User: How does this nanobody sit on the addiction module toxin RelE?
Target: MAKFREVFEHPEFKRDKKQLTKRFRTLEDDLDNLINYSIYSYHKCNIDNKGIFRIPGLGFENPPVYKVRKFACKALKGKGAQTGLRLIYAYLKDEDRIELVEIYFKEKQSTECDKGRIKRRYFESV
Starting design: QVQLVESGGGLVQAGGSLRLSCGASGTIGRIFNMGWYRQASGKQRELVASINDYGNTKYADSVKGRFTISRDNAKNTVYLQMNSLKPEDTAVYYCKARADGDTDYVEYWGQGTQVTVSS

The predicted pose of the binder on its target:
């Protein structure tokens, strides 16, 4: 029983995930749970746990791109929903497809997603 | 190895129309962006139009309203319909594609096709 018709991982996301899994061994399971519960609830059930935010100012409307701030990781015992892990994804409603763009760990408060990566995929040909 | 093949260039009188085509072939990762660039003699290569998998388009200001880019994703083919052509549209037109690589994207360029607009 698939929650979305397709979950697609961009090659650069696969690279991120491979590297982070060395550090966070439960990452694959935690990502599956995040997609199947939190992301699903947000897009399909209109349930907002205040952990998913649309990224503004990207210069394009389709597809919308989101940031997940409440990324629970079992390998980070005692951290709960406020870990440093962040997920960037796009949701294509008409195709019912999740596209995973970037996953990173917020080492500093100033650490942010790679907007250039997002724009190279979804916005312009430069 | 990916190969981009342009067609449809030629000589046309001002006010006329041309339709450029560019097909991608070879062992290809997912092509997620295709577009057209042009280089007139003595000038830098400039973006003309681009289109991605999601239908987002971008046009140079100089061609808006006259040129239309479109894509047939099933055939990995991009088209440029050029209407109301002007002598200043004279250039070599290059096809460009972005596709998934192993750990990032890669870009491919065609050989170019000449468009000449006579006054």
């Amino acid at each position: 029983m698939a929650k979305f018709r397709e979950v697609f991982e961009h090659p650069e996301f696969k690279r991120d995930k491979k590297q982070l899994t060395k550090r966070f061994r439960t990452l694959e399971d935690d990502l599956d749970n995040l997609i199947n519960y939190s992301i699903y609830s947000y897009h399909k059930c209109n349930i907002d746990n205040k952990g998913i935010f649309r990224i503004p100012g990207l210069g394009f409307e389709n597809p919308p791109v989101y940031k997940v701030r409440k990324f629970a990781c079992k390998a980070l015992k005692g951290k709960g929903a406020q870990t440093g892990l962040r997920l960037i994804y796009a949701y294509l409603k008409d195709e019912d497809r999740i596209e995973l763009v970037e996953i990173y760990f917020k080492e500093k408060q100033s650490t942010e997603c790679d907007k250039g990566r997002i724009k190279r995929r979804y916005f312009e040909s430069v | 190895q990916v190969q981009l093949v342009e067609s449809g260039g030629g000589l046309v009188q001002a006010g006329g129309s041309l339709r450029l085509s560019c097909g991608a072939s070879g062992t290809i990762g997912r092509i997620f962006n295709m577009g057209w660039y042009r280089q007139a003699s003595g000038k830098q290569r400039e973006l003309v139009a681009s289109i991605n998998d999601y239908g987002n388009t971008k046009y140079a200001d100089s061609v808006k309203g006259r040129f239309t880019i479109s894509r047939d994703n099933a055939k990995n083919t991009v088209y440029l319909q050029m209407n109301s052509l002007k002598p200043e549209d004279t250039a070599v037109y290059y096809c460009k594609a972005r596709a998934d690589g192993d750990t990032d994207y890669v870009e491919y360029w065609g050989q170019g096709t000449q468009v000449t607009v006579s006054s």

Expert: All structures and outcomes here are computed predictions, not measurements. Numbering runs sequentially along each chain, not by an antibody scheme.

The binder's CDR2 sets Tyr54 among target Pro63, Leu92, Glu99 and Tyr122. CDR3 spans the target helices bearing Pro11 to Arg15 and Arg120 to Arg121. With framework Tyr37, it also holds the target's tail, Ser125 and Val126.

User: What does Y54F+T103D do in the first trial?

Expert: Binder Tyr54 hydrogen-bonds to target Glu99 and Asn62, and Thr103's backbone to target Arg15. The pair ranks worse than the start. Neither new residue can be placed reliably, so the cause is unclear.

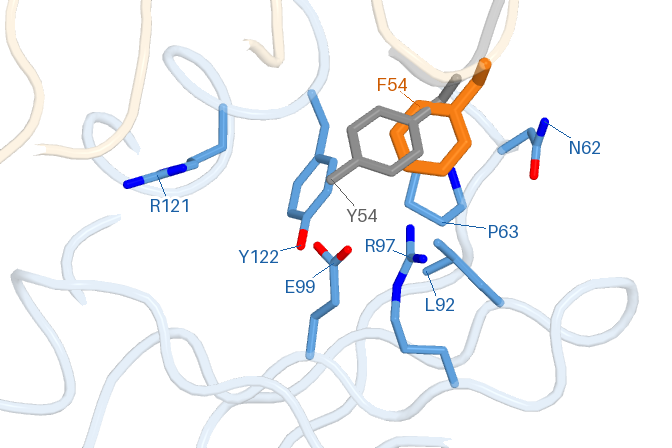
Y54F near target Glu99 and Tyr122, with the old side chain gray, the new one orange and target residues blue. The close-ups each come from a single predicted structure, whose polar contacts are dashed; the discussion ignores those that don't recur across predictions.

User: What about S50Y?

Expert: Binder Ser50 rests against target Ser125. Predicted binding is essentially unchanged. Tyrosine reaches target Phe123 and Glu124, bonding to the latter's backbone, perhaps an even trade. The start remains the running best.

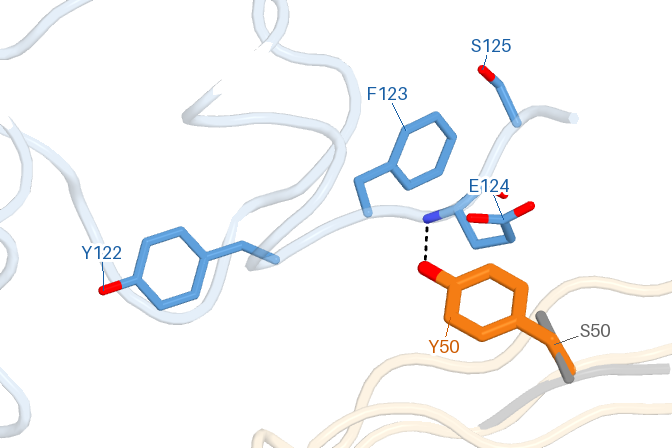
S50Y beside target Phe123, Glu124 and Ser125.

User: And D100R?

Expert: Binder Asp100 touches target Pro11 and forms a salt bridge with Arg121. The modelled interface deteriorates sharply. No dependable pose emerges, but reversing the charge probably turns attraction into repulsion.

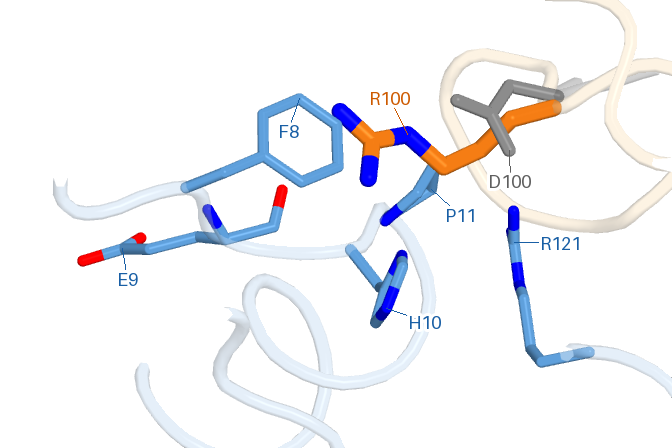
D100R laid onto the earlier pose, near target Pro11 and Arg121.

User: How about R98H+D100R?

Expert: Alongside Asp100's salt bridge, this alters binder Arg98, which bonds to target Arg120's backbone and touches Val126. It ranks far worse. The pose is uncertain, and since D100R is already damaging alone, histidine's effect is unknown.

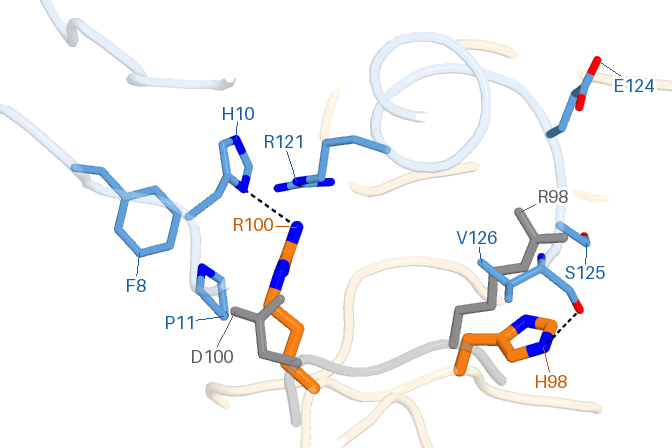
R98H+D100R near target Pro11, Arg121 and Val126.

User: What happens with D102E+T103F?

Expert: Binder Asp102 grazes target Pro11, while Thr103 has its backbone bond to target Arg15. Predicted binding is improved, making this the running best. Phe103 keeps that bond and lies against target Lys14, Arg15 and Lys18, while Glu102 stays peripheral. The ring plausibly suits those side chains' long carbon stems, though neither swap is tested alone.

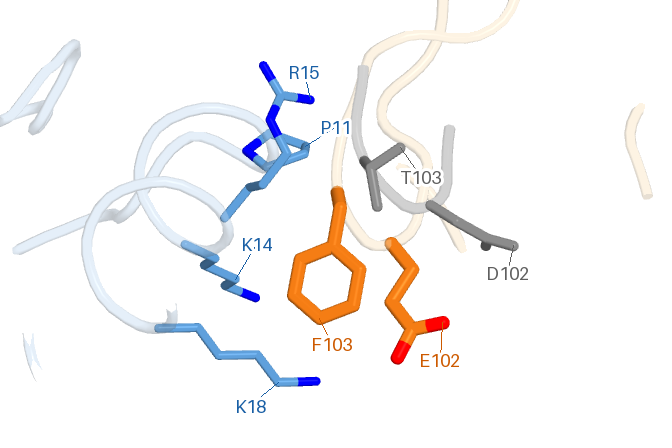
D102E+T103F beside target Lys14, Arg15 and Lys18.

User: And Y54F+F103D on that design?

Expert: Binder Tyr54 bonds to target Glu99, and Phe103 covers the basic helix. The variant underperforms badly in silico. Phe54 loses target Glu99, Asn62 and Arg121, and Asp103 keeps only the backbone bond. Either loss could matter, and the added negative charge finds no salt bridge.

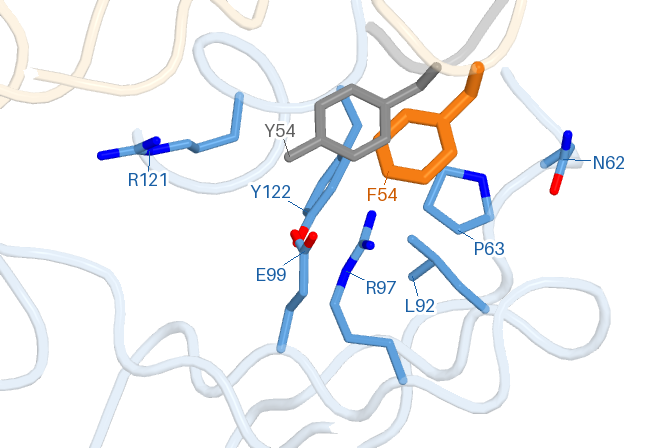
Y54F among target Pro63, Leu92, Glu99 and Tyr122.

User: What about F32L+R98S?

Expert: Binder Phe32 leans on target Arg121, and Arg98 bonds to the backbones of target Arg120 and Val126. Predicted binding is greatly reduced. Neither replacement has a trustworthy position, but shorter side chains may fail to reach these partners.

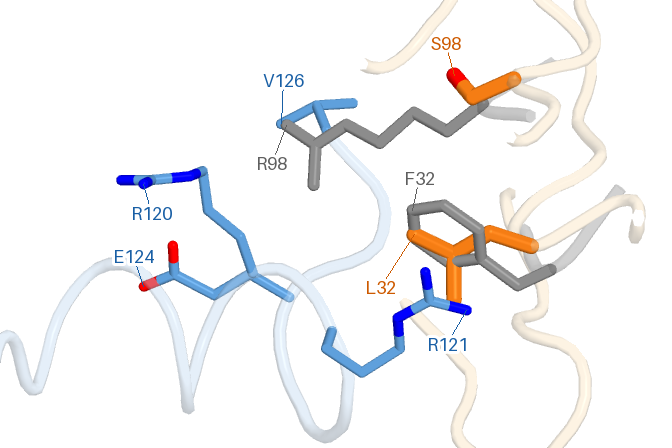
F32L+R98S near target Arg120, Arg121 and Val126.

User: How does S50L+E107N fare?

Expert: Binder Ser50 meets target Ser125, and Glu107 brushes target Val126. This trial ranks far worse. Leu50 touches target Glu124, and Asn107 has no lasting contact. Binder Arg98 trades target Arg120 and Val126 for a salt bridge with Glu124, suggesting an unfavorable rearrangement around the tail.

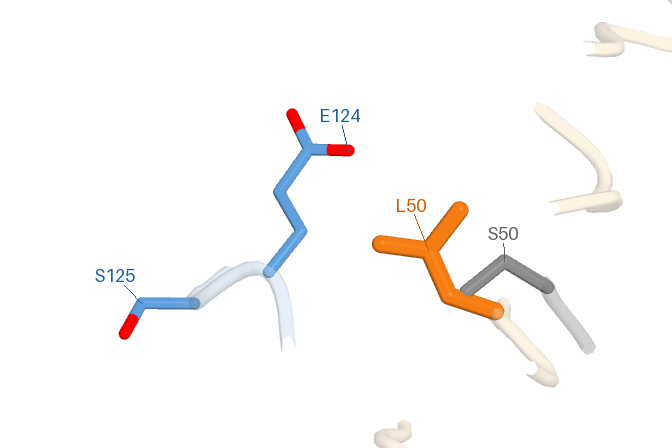
S50L beside target Glu124 and Ser125.

User: And D104Y?

Expert: Binder Asp104 pairs with target Arg15 but sits near the similarly charged Glu12. The swap is expected to enhance affinity and is carried forward. Tyr104 only skims target Pro11 and Arg15, while binder Arg30 gains contact with target Phe8. Relief of repulsion seems likelier than any grip by the ring.

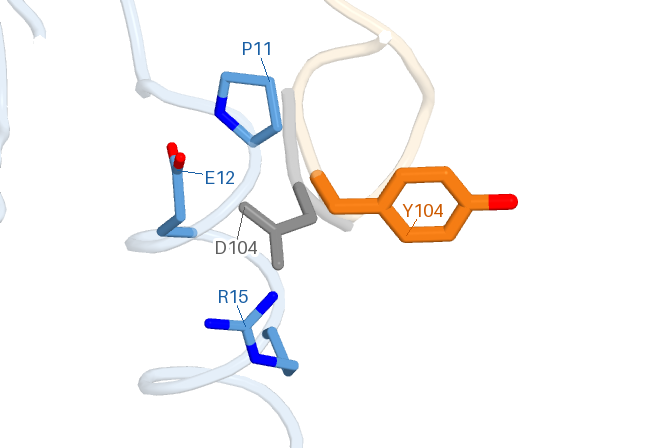
D104Y near target Pro11, Glu12 and Arg15.

User: What does Y54F+D100L do?

Expert: Binder Tyr54 now hydrogen-bonds to target Glu99 and Arg121, the latter also Asp100's partner. The modelled interface deteriorates. Phe54 stays in its pocket and Leu100 meets target Phe8 and Pro11, but those polar links vanish, as does binder Arg30's salt bridge to target Glu99. Nonpolar contact apparently cannot compensate.

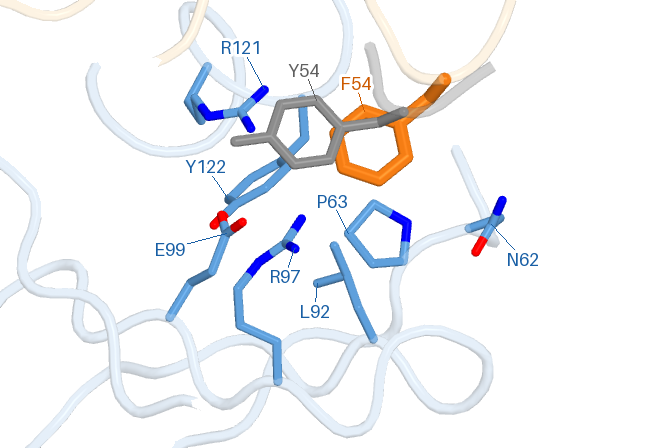
Y54F near target Glu99, Arg121 and Tyr122.

User: How about S50Y+Y104V?

Expert: Binder Ser50 touches target Ser125, and Tyr104 lightly meets target Pro11 and Arg15. The pair ranks worse. Tyr50 bonds to the backbones of target Phe123 and Glu124, Val104 makes only glancing contact, and binder Arg30 leaves target Phe8. S50Y was neutral earlier, which points toward valine, although the background differs.

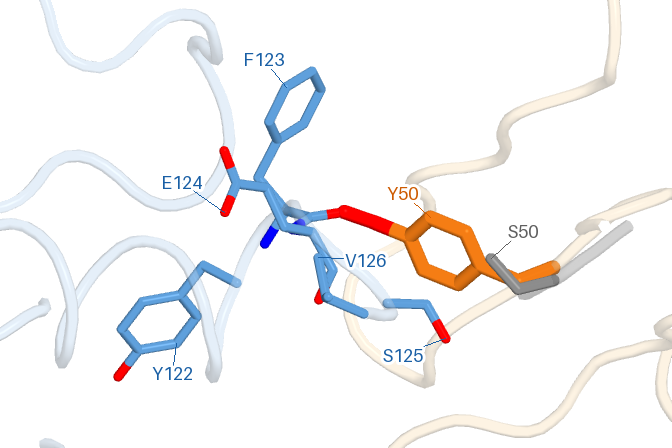
S50Y along target Phe123, Glu124 and Ser125.

User: And D100E+Y104F?

Expert: Binder Asp100 bridges to target Arg121, while Tyr104 sits loosely by target Arg15. These swaps are expected to reduce affinity greatly. Glu100 pairs with target Lys14 instead, binder Asp53 takes over target Arg121, and Phe104 rests on target Arg15. The acid's length may matter, though its effect is not isolated.

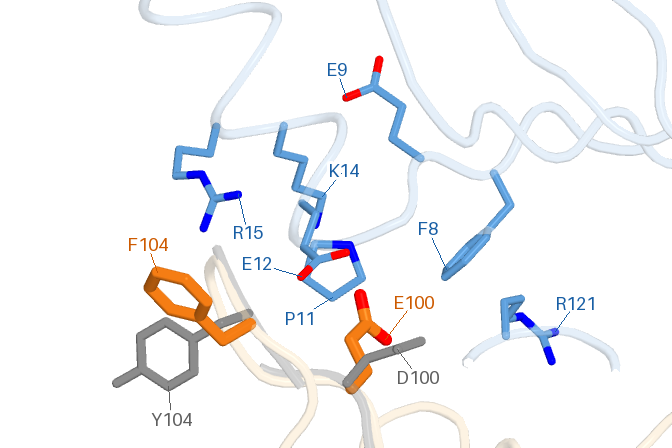
D100E+Y104F near target Lys14, Arg15 and Arg121.

User: What about K96P+Y105Q?

Expert: Binder Lys96 contacts target Val126, and Tyr105 lies on target Arg120. The variant outperforms the running best in silico and replaces it. Pro96 still touches target Val126, while Gln105 hydrogen-bonds to target Glu12. That bond is a plausible cause, though contacts with the tail also shift.

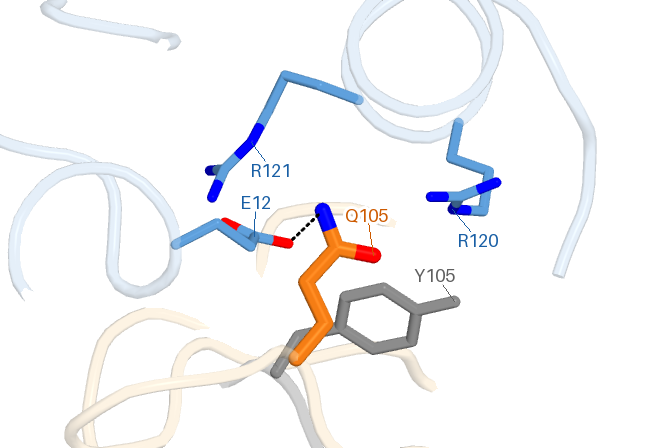
Y105Q near target Glu12, Arg120 and Arg121.

User: How does G101F+Q105Y do?

Expert: Binder Gly101 hardly reaches target Pro11, and Gln105 bonds to target Glu12. Predicted binding is reduced. Phe101 adds little contact, and Tyr105 touches target Glu12 without bonding. That loss may contribute, as may binder Phe103 leaving target Lys18 and binder Tyr54 losing its bond to target Arg121.

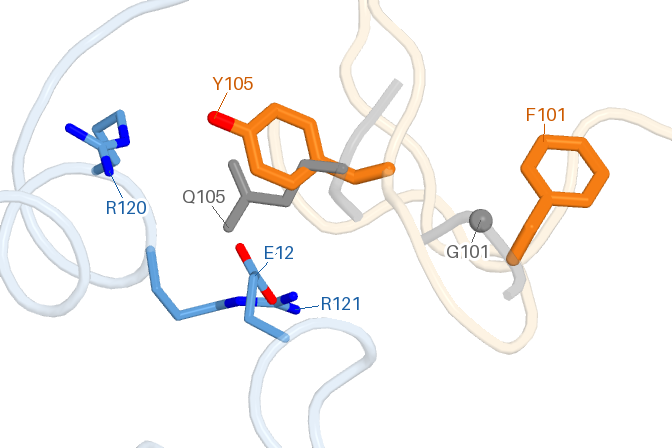
G101F+Q105Y with target Glu12, Arg120 and Arg121.

User: And P96K+Y104R?

Expert: Binder Pro96 sits against target Val126, and Tyr104 grazes target Pro11 and Arg15. The modelled interface improves, and both swaps are kept. Lys96 retains that tail contact, while Arg104 merely brushes target Pro11. Binder Tyr37, Ser50 and Lys58 gain tail contacts as others are lost, so the contacts offer no clear explanation.

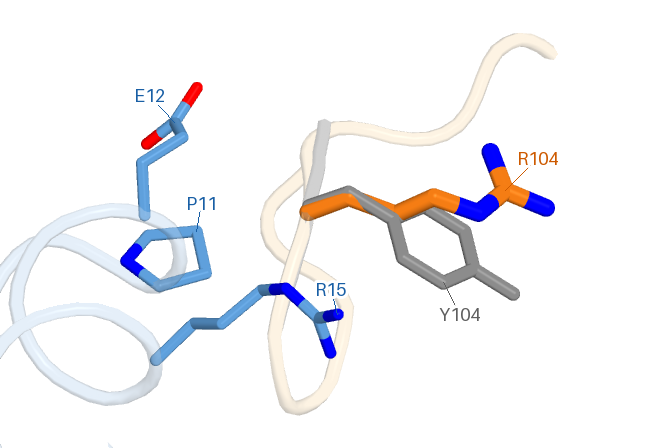
Y104R near target Pro11, Glu12 and Arg15.

User: Which design is best overall?

Expert: That one, which carries D102E+T103F+D104R+Y105Q, with Lys96 restored. It ranks far better than the start, and its interface is predicted with confidence.
Final design: QVQLVESGGGLVQAGGSLRLSCGASGTIGRIFNMGWYRQASGKQRELVASINDYGNTKYADSVKGRFTISRDNAKNTVYLQMNSLKPEDTAVYYCKARADGEFRQVEYWGQGTQVTVSS

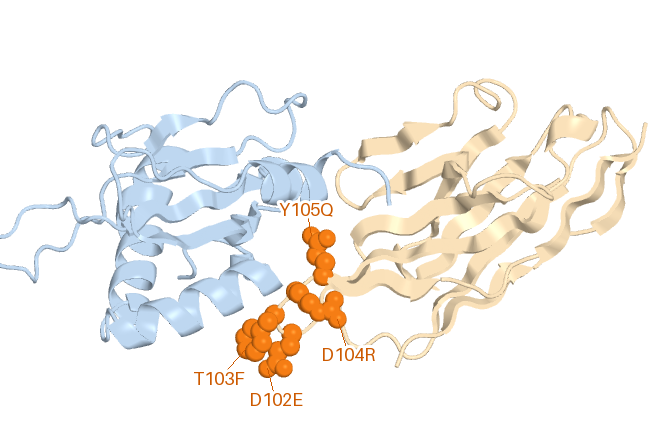
The final complex, with the target pale blue, the binder pale orange and side chains that differ from the start as orange spheres.

User: What does this target want from a binder?

Expert: The predictions favor a short acid at binder position 100 facing target Arg121, and tyrosine at 54 offering both packing and a bond to target Glu99. Along the target's early helix, they favor binder Phe103 against the stems of Lys14, Arg15 and Lys18, and binder Gln105 as a polar partner for target Glu12. Binder position 104 makes little contact, and the better designs carry tyrosine or arginine there. Binder Phe32 and Arg98 seem worth keeping, and tyrosine offers no gain over Ser50.

The predictions argue most directly against arginine at binder position 100 and aspartate at 104. They also disfavor designs that drop Tyr54's hydroxyl, put aspartate at 103, or give 100 a longer acid or a leucine, but that evidence, like most here, comes from paired swaps.